The surface covered by this 79-residue minibinder consisted of two helical stretches and the loops around them, on subunit IIB of a Rubrobacter PTS mannose/fructose/N-acetylgalactosamine transporter. All structures and binding outcomes here were computed, not measured.

Target sequence: MPVRHVRIDERLIHGQVTVRWTREVGADLILVANDEVAADEMQKMLLPLSAPSGVKTEIVTVEEAAESLKSGEASRRRTFLIVKRPADVIRLLDSGVQIEEINVGNMSHREGSKQVKRSVSVTPEDVEAFRELDRRGVRMTARMMPEEGFKSFMEYLPGVAG

Starting binder: MIRQEAYDEEKGITLKLVYDPRDLDKALVAVHKDGKPWTSGEVEPLRRGWVRVTVLPALDPDEVLAVYEVPVLLPSDLQ

This is the structural model for those sequences.
């Protein structure tokens, strides 16, 4: 069963944004894939508190997420996949997970980042990863909420217009 | 590891804190409004026995919706 939605959201599971997307895509599993978060027992305790009731929440490494999506529980569920960085998506693709589209939702300001859209700031490393995803044919939207249009995320990246 | 709630009854906000009194730099908060998941926030140490909780909007994390000062347990409270 293909994944219902793939979202880059550095806030991961954060209340109404997550609730709205979960309902929009009809998910019964929220799968957070990130190695640092998977090793953080406090975040693993906190994040489910921000998720909608009645939806299973799992927080795992990128490798564990890939295994689950290919042949495990996530392959048998209506999965909403959340990652922190575009590099996490590249790792999933390299592990054989089929991803045709991602949504760039939220990327917080960090040292060395530049804001390219409201609530989306990217580092040079993020830009390289997004360009790699584009070269692989991954379609990229930039929608904080489901009501936003389907303008390509690549239109927001620095240096695209020169 | 401590789970603690704080309330703003006027705004219907519940702060659900998770922290270790020995390492408040890692403290976290989930924010509910009217009994439902609403948004996230940031927690930072303020002074001995206190943290500052900053509530961020669900749609725009660059804004601040509210700021609270919340008492927390000290390591000595965990004997």
């Amino acid at each position: 069963m293909p994944v219902r939605h793939v979202r880059i959201d550095e806030r991961l599971i954060h209340g109404q944004v997550t609730v709205r997307w979960t309902r929009e895509v009809g998910a019964d599993l929220i799968l957070v894939a990130n190695d640092e978060v998977a090793a953080d027992e406090m975040q693993k305790m906190l994040l489910p508190l921000s998720a909608p009731s009645g939806v299973k929440t799992e927080i795992v490494t990128v490798e564990e997420a890939a295994e689950s999506l290919k042949s495990g529980e996530a392959s048998r569920r209506r999965t909403f996949l959340i990652v922190k960085r575009p590099a996490d998506v590249i790792r999933l693709l390299d592990s054989g997970v089929q991803i045709e589209e991602i949504n760039v939702g939220n990327m917080s300001h960090r040292e060395g980042s530049k804001q390219v859209k409201r609530s989306v700031s990217v580092t040079p490393e993020d830009v390289e990863a997004f360009r790699e995803l584009d070269r692989r044919g991954v379609r990229m939207t930039a929608r904080m909420m489901p009501e936003e249009g389907f303008k390509s995320f690549m239109e927001y990246l620095p240096g695209v217009a020169g | 590891m401590i789970r603690q709630e704080a309330y703003d009854e006027e705004k219907g906000i519940t702060l659900k804190l998770v922290y270790d009194p020995r390492d408040l730099d890692k403290a976290l908060v989930a924010v509910h409004k009217d009994g439902k998941p609403w948004t996230s926030g940031e927690v930072e140490p303020l002074r001995r026995g206190w943290v500052r909780v900053t509530v961020l909007p669900a749609l725009d994390p660059d804004e601040v919706l509210a700021v609270y000062e919340v008492p927390v347990l000290l390591p000595s409270d965990l004997q």

Each variant was made from the best binder so far, called the working design, and compared with it.

The first variant combined p.Lys16Asn, p.Val18Glu, p.Thr39Glu and p.Leu56Asn. Binder Val18 had rested on target Met42, Met45 and Leu46, and Lys16 had grazed Leu46 and Leu49. Thr39 had hydrogen-bonded to target Arg11, which Leu56 brushed. Given these mutations, the variant was expected to fall far short of the working design, and no reliable complex emerged. Burying a charge at position 18 was a plausible cause, though not an isolated one.

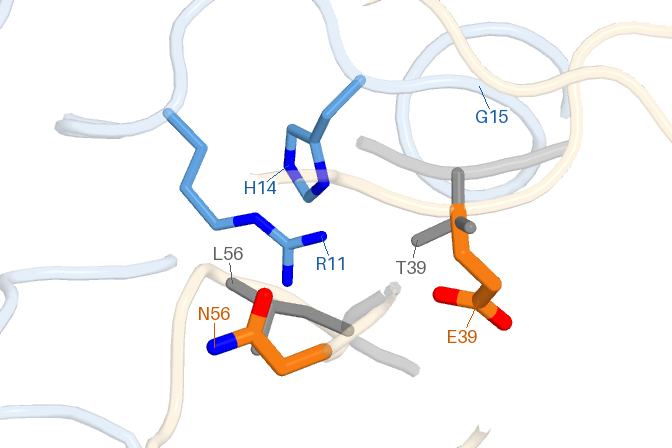
Mutations p.Thr39Glu and p.Leu56Asn are overlaid on the earlier pose near target Arg11, His14 and Gly15, with old side chains gray, new ones orange and target residues blue. Only one of the repeated predictions is pictured each time, with dashes for its possible hydrogen bonds; the discussion ignores those that don't recur across predictions.

Next, p.Pro37His replaced a strand proline that lay against target Ser50 and made a backbone hydrogen bond to Gln16. The mutation was predicted to weaken binding greatly, leaving the binder's placement uncertain. Histidine may have been too bulky for the space proline filled.

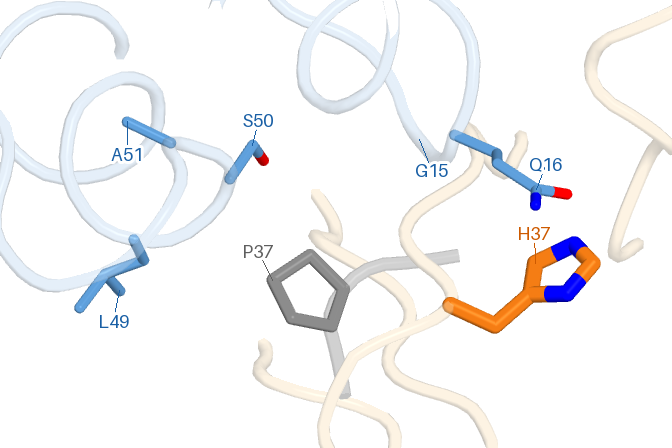
Mutation p.Pro37His is shown with target Gly15, Gln16 and Ser50.

Another variant carried p.Met1Leu, p.Ala27Gly, p.Leu28Arg and p.Ser40Ala. Binder Met1 had touched target Met42 and Met45, Ala27 had skimmed Met42, Leu28 had pressed on Met42, Gln43 and Leu46, and Ser40 had hydrogen-bonded to Arg11. For this variant, predicted affinity fell sharply, with no dependable pose. Arginine on a greasy surface and the missing serine hydroxyl were both suspects.

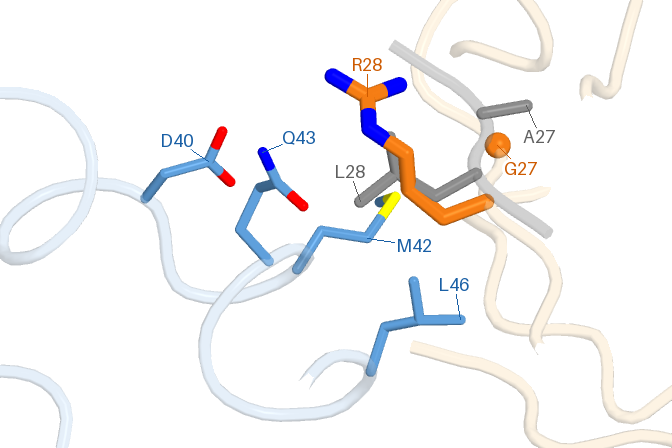
Mutations p.Leu28Arg and p.Ala27Gly appear beside target Met42, Gln43 and Leu46.

With p.Pro37Glu, the proline contacting target Gln16 and Ser50 became an acid. This variant lost affinity in the model. Glu37 kept both contacts and reached target Ala51, so contacts alone did not explain the loss. Together with the histidine result, it suggested that proline's compact, rigid ring suited the site.

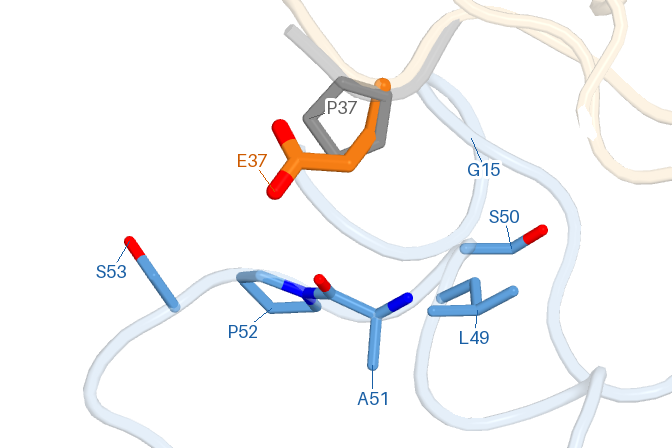
Mutation p.Pro37Glu is shown near target Ser50, Ala51 and Pro52.

Mutations p.Ala27Leu, p.Val29Gln, p.Leu59Val and p.Asp62Leu came together. Binder Ala27 and Val29 had lightly touched target Met42 and Leu46 respectively, Leu59 had leaned on Met145, and Asp62 had no lasting partner. Binding was predicted to be much weakened, and no trustworthy arrangement was found. Valine may have been too short to reach the methionine, but the other mutations could equally have been responsible.

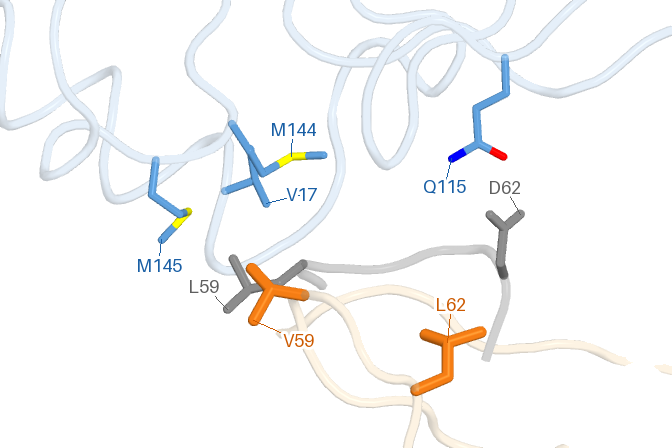
Mutations p.Leu59Val and p.Asp62Leu are drawn with target Val17, Met144 and Met145.

Mutation p.Ala58Asp altered a loop alanine that only brushed target Arg11, His14, Gln16 and Val17. Following it, the target was predicted to be bound better, and this variant became the working design. Asp58 formed a salt bridge and a backbone hydrogen bond with Arg11, hydrogen-bonded to His14 and to the backbone of Gln16 and Val17, and nestled against His14, Gly15 and Val17. Backbone NH groups at the start of a helix often lack partners, and the short carboxylate probably satisfied them while pairing with the arginine.

The surrounding contacts shifted too. Binder Pro37 reached target Val19 and Leu59 reached Met144, whereas Ala30 drew away from Leu46, and Thr39 and Pro57 lost their hydrogen bonds to Arg11.

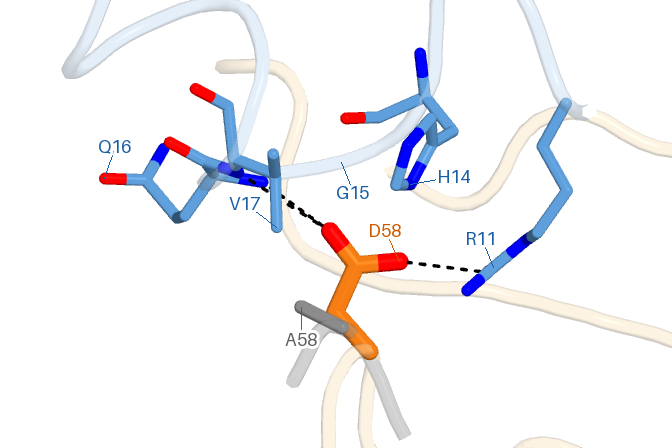
Mutation p.Ala58Asp is shown among target Arg11, His14, Gly15, Gln16 and Val17.

Mutation p.Trp38Phe shrank a binder residue whose backbone hydrogen-bonded to that of target Gln16. Given this change, the variant was expected to bind less well than the working design. The backbone bond survived, and binder Pro57 regained its bond to Arg11, so the contacts offered no clear reason.

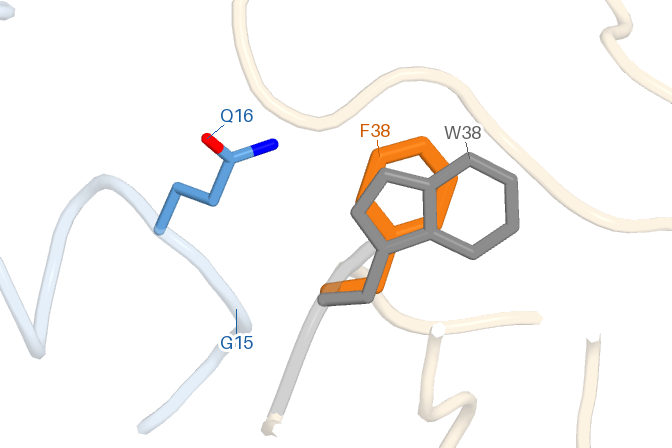
Mutation p.Trp38Phe appears beside target Gly15 and Gln16.

Then p.Leu28Pro replaced the strand leucine lying on target Met42, Gln43 and Leu46. It weakened predicted binding. Pro28 retained Gln43 and Leu46 but lost Met42, and binder Pro37 lost its bond to Gln16, although Ala30, Ser40 and Pro57 picked up contacts. Proline has less reach than leucine and lacks a backbone NH, so it may have both uncovered the methionine and disturbed the strand.

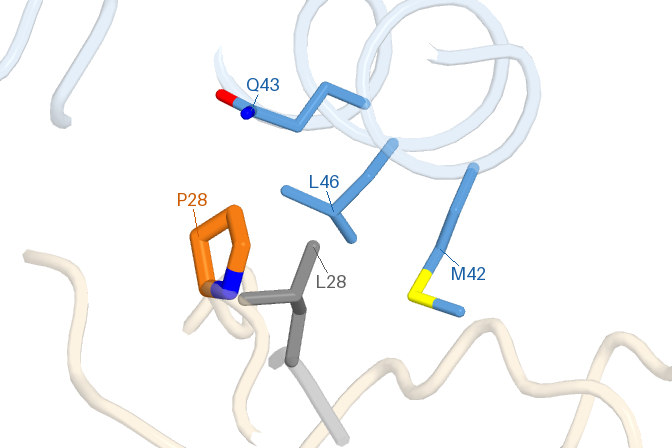
Mutation p.Leu28Pro is shown against target Met42, Gln43 and Leu46.

Mutation p.Lys16Glu reversed the charge of a binder residue that grazed target Leu46 and Leu49. For this variant, computed affinity fell. Glu16 grazed the same leucines, leaving the decline unexplained, though lysine's longer hydrocarbon stem may have been the better neighbor for them.

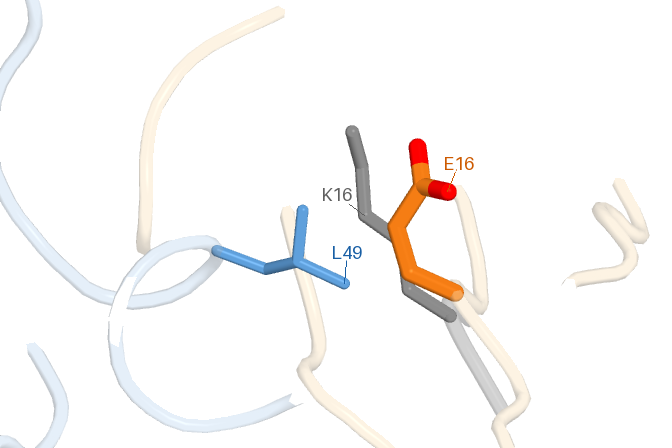
Mutation p.Lys16Glu is drawn next to target Leu49.

A further variant joined p.Lys16Arg, p.His32Asn, p.Ser40Glu and p.Leu59Arg. Binder Lys16 had skirted the target's Leu46 and Leu49, His32 had hydrogen-bonded to the Leu49 backbone, Ser40 had bonded to Arg11, and Leu59 had covered Met144 and Met145. The variant lost much of its modelled affinity and had no credible pose. Losing the nonpolar leucine or either hydrogen bond could have contributed.

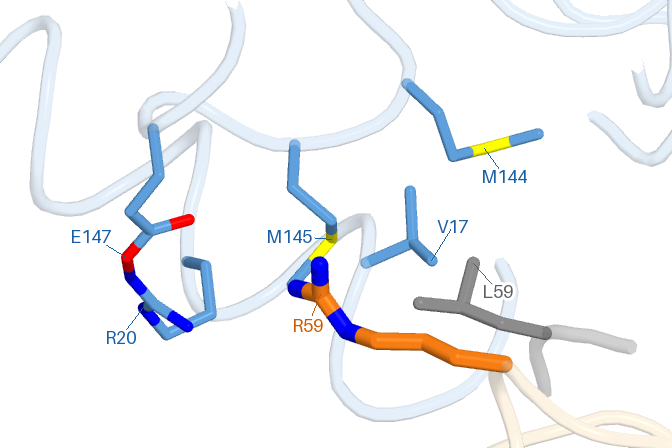
Mutation p.Leu59Arg is overlaid on the earlier pose near target Arg20, Met144 and Met145.

Mutations p.Val18Tyr, p.Val29Gln, p.Leu59Trp and p.Asp60Tyr were also combined. Binder Val18 had sat on target Met42, Met45 and Leu46, Val29 had brushed Leu46, Leu59 had met Met144 and Met145, and Asp60 had formed a salt bridge with Arg118. The prediction was for far weaker binding, with no settled placement. Large aromatic rings may have crowded the interface, and tyrosine could not preserve the salt bridge, but no single cause was established.

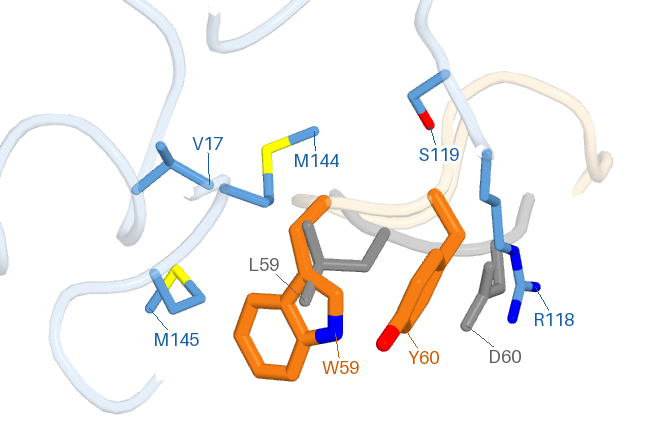
Mutations p.Leu59Trp and p.Asp60Tyr are shown with target Arg118, Met144 and Met145.

The next variant introduced p.Lys36Glu, p.Trp38Phe, p.Thr39Ser and p.Pro57Asn. Binder Lys36 and Pro57 had no persistent target contact, Trp38 had its backbone bond to target Gln16, and Thr39 skimmed Gly15. Following these mutations, the target was expected to be bound better, and all four entered the working design.

Glu36 formed a salt bridge with target Arg23. Phe38 kept the backbone pairing, added a further hydrogen bond to Gln16 and lay against it, while Ser39 brushed Gly15 and Asn57 brushed Arg11. Binder Ala30, Pro37 and Pro61 gained contact with target Leu46, Gly15 and Arg11 respectively, but Pro37 lost its Gln16 bond and Leu59 left Met144. The new charge pair was an attractive explanation, though never tested alone. Since p.Trp38Phe by itself had been unfavorable, it either depended on its companions or was outweighed by them.

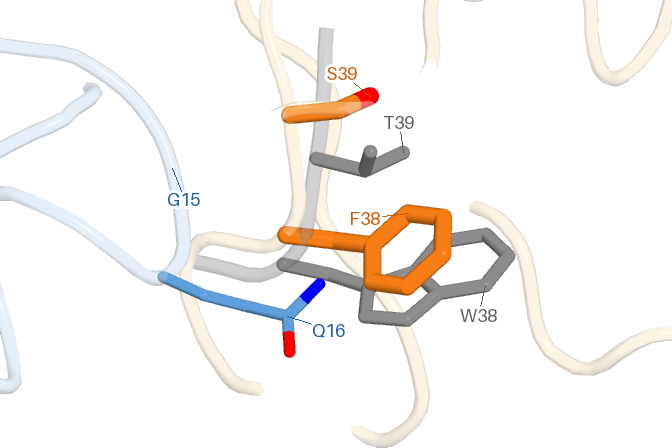
Mutations p.Trp38Phe and p.Thr39Ser appear with target Gly15 and Gln16.

Mutation p.Arg48Lys changed a binder loop residue with no regular target partner. Given this exchange, the variant was expected to roughly equal the working design, which was retained. Lys48 likewise made no steady contact and preserved the charge.

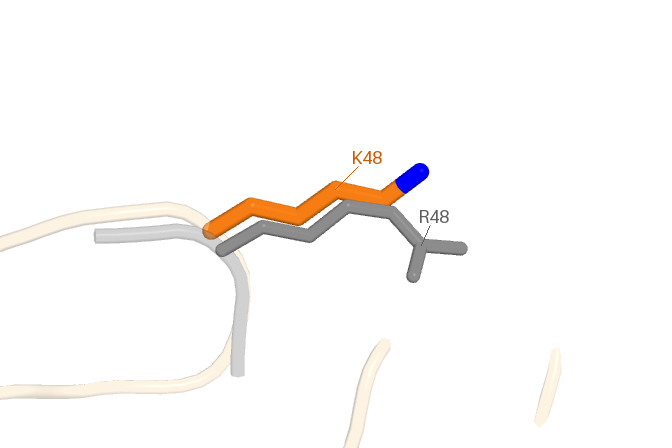
Mutation p.Arg48Lys is shown, with no target residue near enough to draw.

Mutation p.Arg47Lys altered the adjacent strand residue, also clear of the target. It had essentially no effect on predicted binding and was not kept. Lys47 stayed off the interface, presumably giving the target little to distinguish.

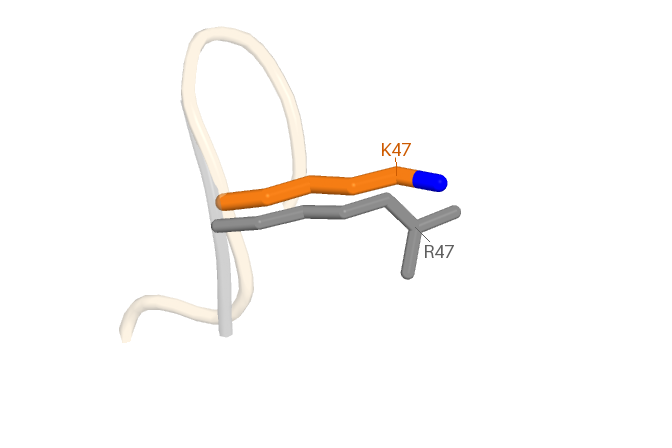
Mutation p.Arg47Lys is shown without target residues, as none lay close enough.

Mutations p.Arg3Leu, p.Lys11Glu, p.Phe38Tyr and p.Pro61Asp were made together. Binder Arg3 had rested on target Met45, Lys11 had no stable contact, Phe38 had held Gln16, and Pro61 had touched Arg11. For this variant, predicted affinity stayed about level, and the working design stood. Tyr38 preserved the Gln16 contacts, Glu11 stayed free, and Asp61 kept Arg11 while adding a hydrogen bond to target Asn106. Leu3 merely grazed target Leu49, and binder Ala30 lost contact with that leucine, so gains and losses may have cancelled.

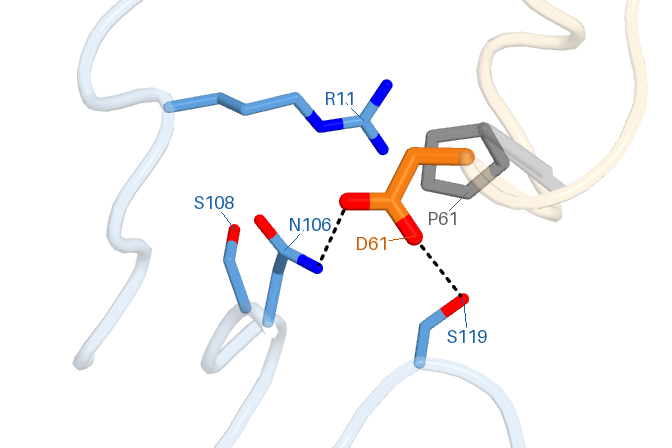
Mutation p.Pro61Asp is drawn with target Arg11, Asn106 and Ser119.

The best design overall therefore carried p.Lys36Glu, p.Trp38Phe, p.Thr39Ser, p.Pro57Asn and p.Ala58Asp. It had a confidently modelled interface and was predicted to bind far better than the starting binder.

Final binder: MIRQEAYDEEKGITLKLVYDPRDLDKALVAVHKDGEPFSSGEVEPLRRGWVRVTVLNDLDPDEVLAVYEVPVLLPSDLQ

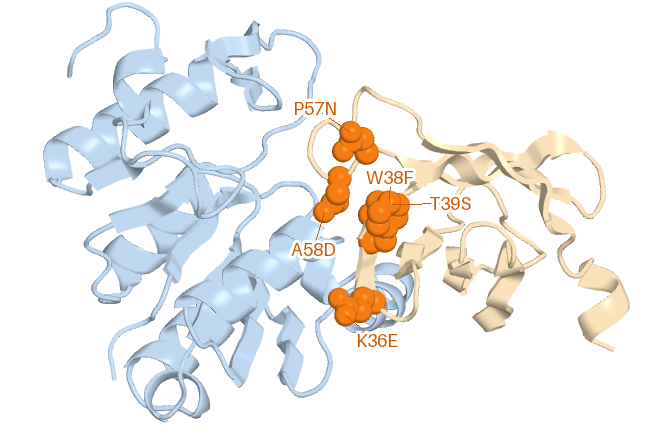
The final complex is shown with the target pale blue, the binder pale orange and side chains that differ from the start as orange spheres.

On this target, the predictions favored acidic side chains at particular polar sites. The clearest was binder Asp58, facing target Arg11, His14 and the backbone of Gln16 and Val17, followed less certainly by Glu36 opposite Arg23. Between them lay a compact proline at binder position 37, an aromatic residue at 38 with its backbone paired to target Gln16, and Ser40 bonded to Arg11.

Elsewhere the models favored modest nonpolar side chains: binder Met1, Val18, Leu28 and Ala30 over the target's Met42, Met45, Leu46 and Leu49, and Leu59 on Met145. Binder Lys16 and His32 bordered that patch at target Leu49. The predictions argued against histidine or glutamate at binder position 37, proline at 28 and glutamate at 16. Charged or bulky replacements at 18, 28 and 59 also looked best avoided, although that evidence came only from combined mutations.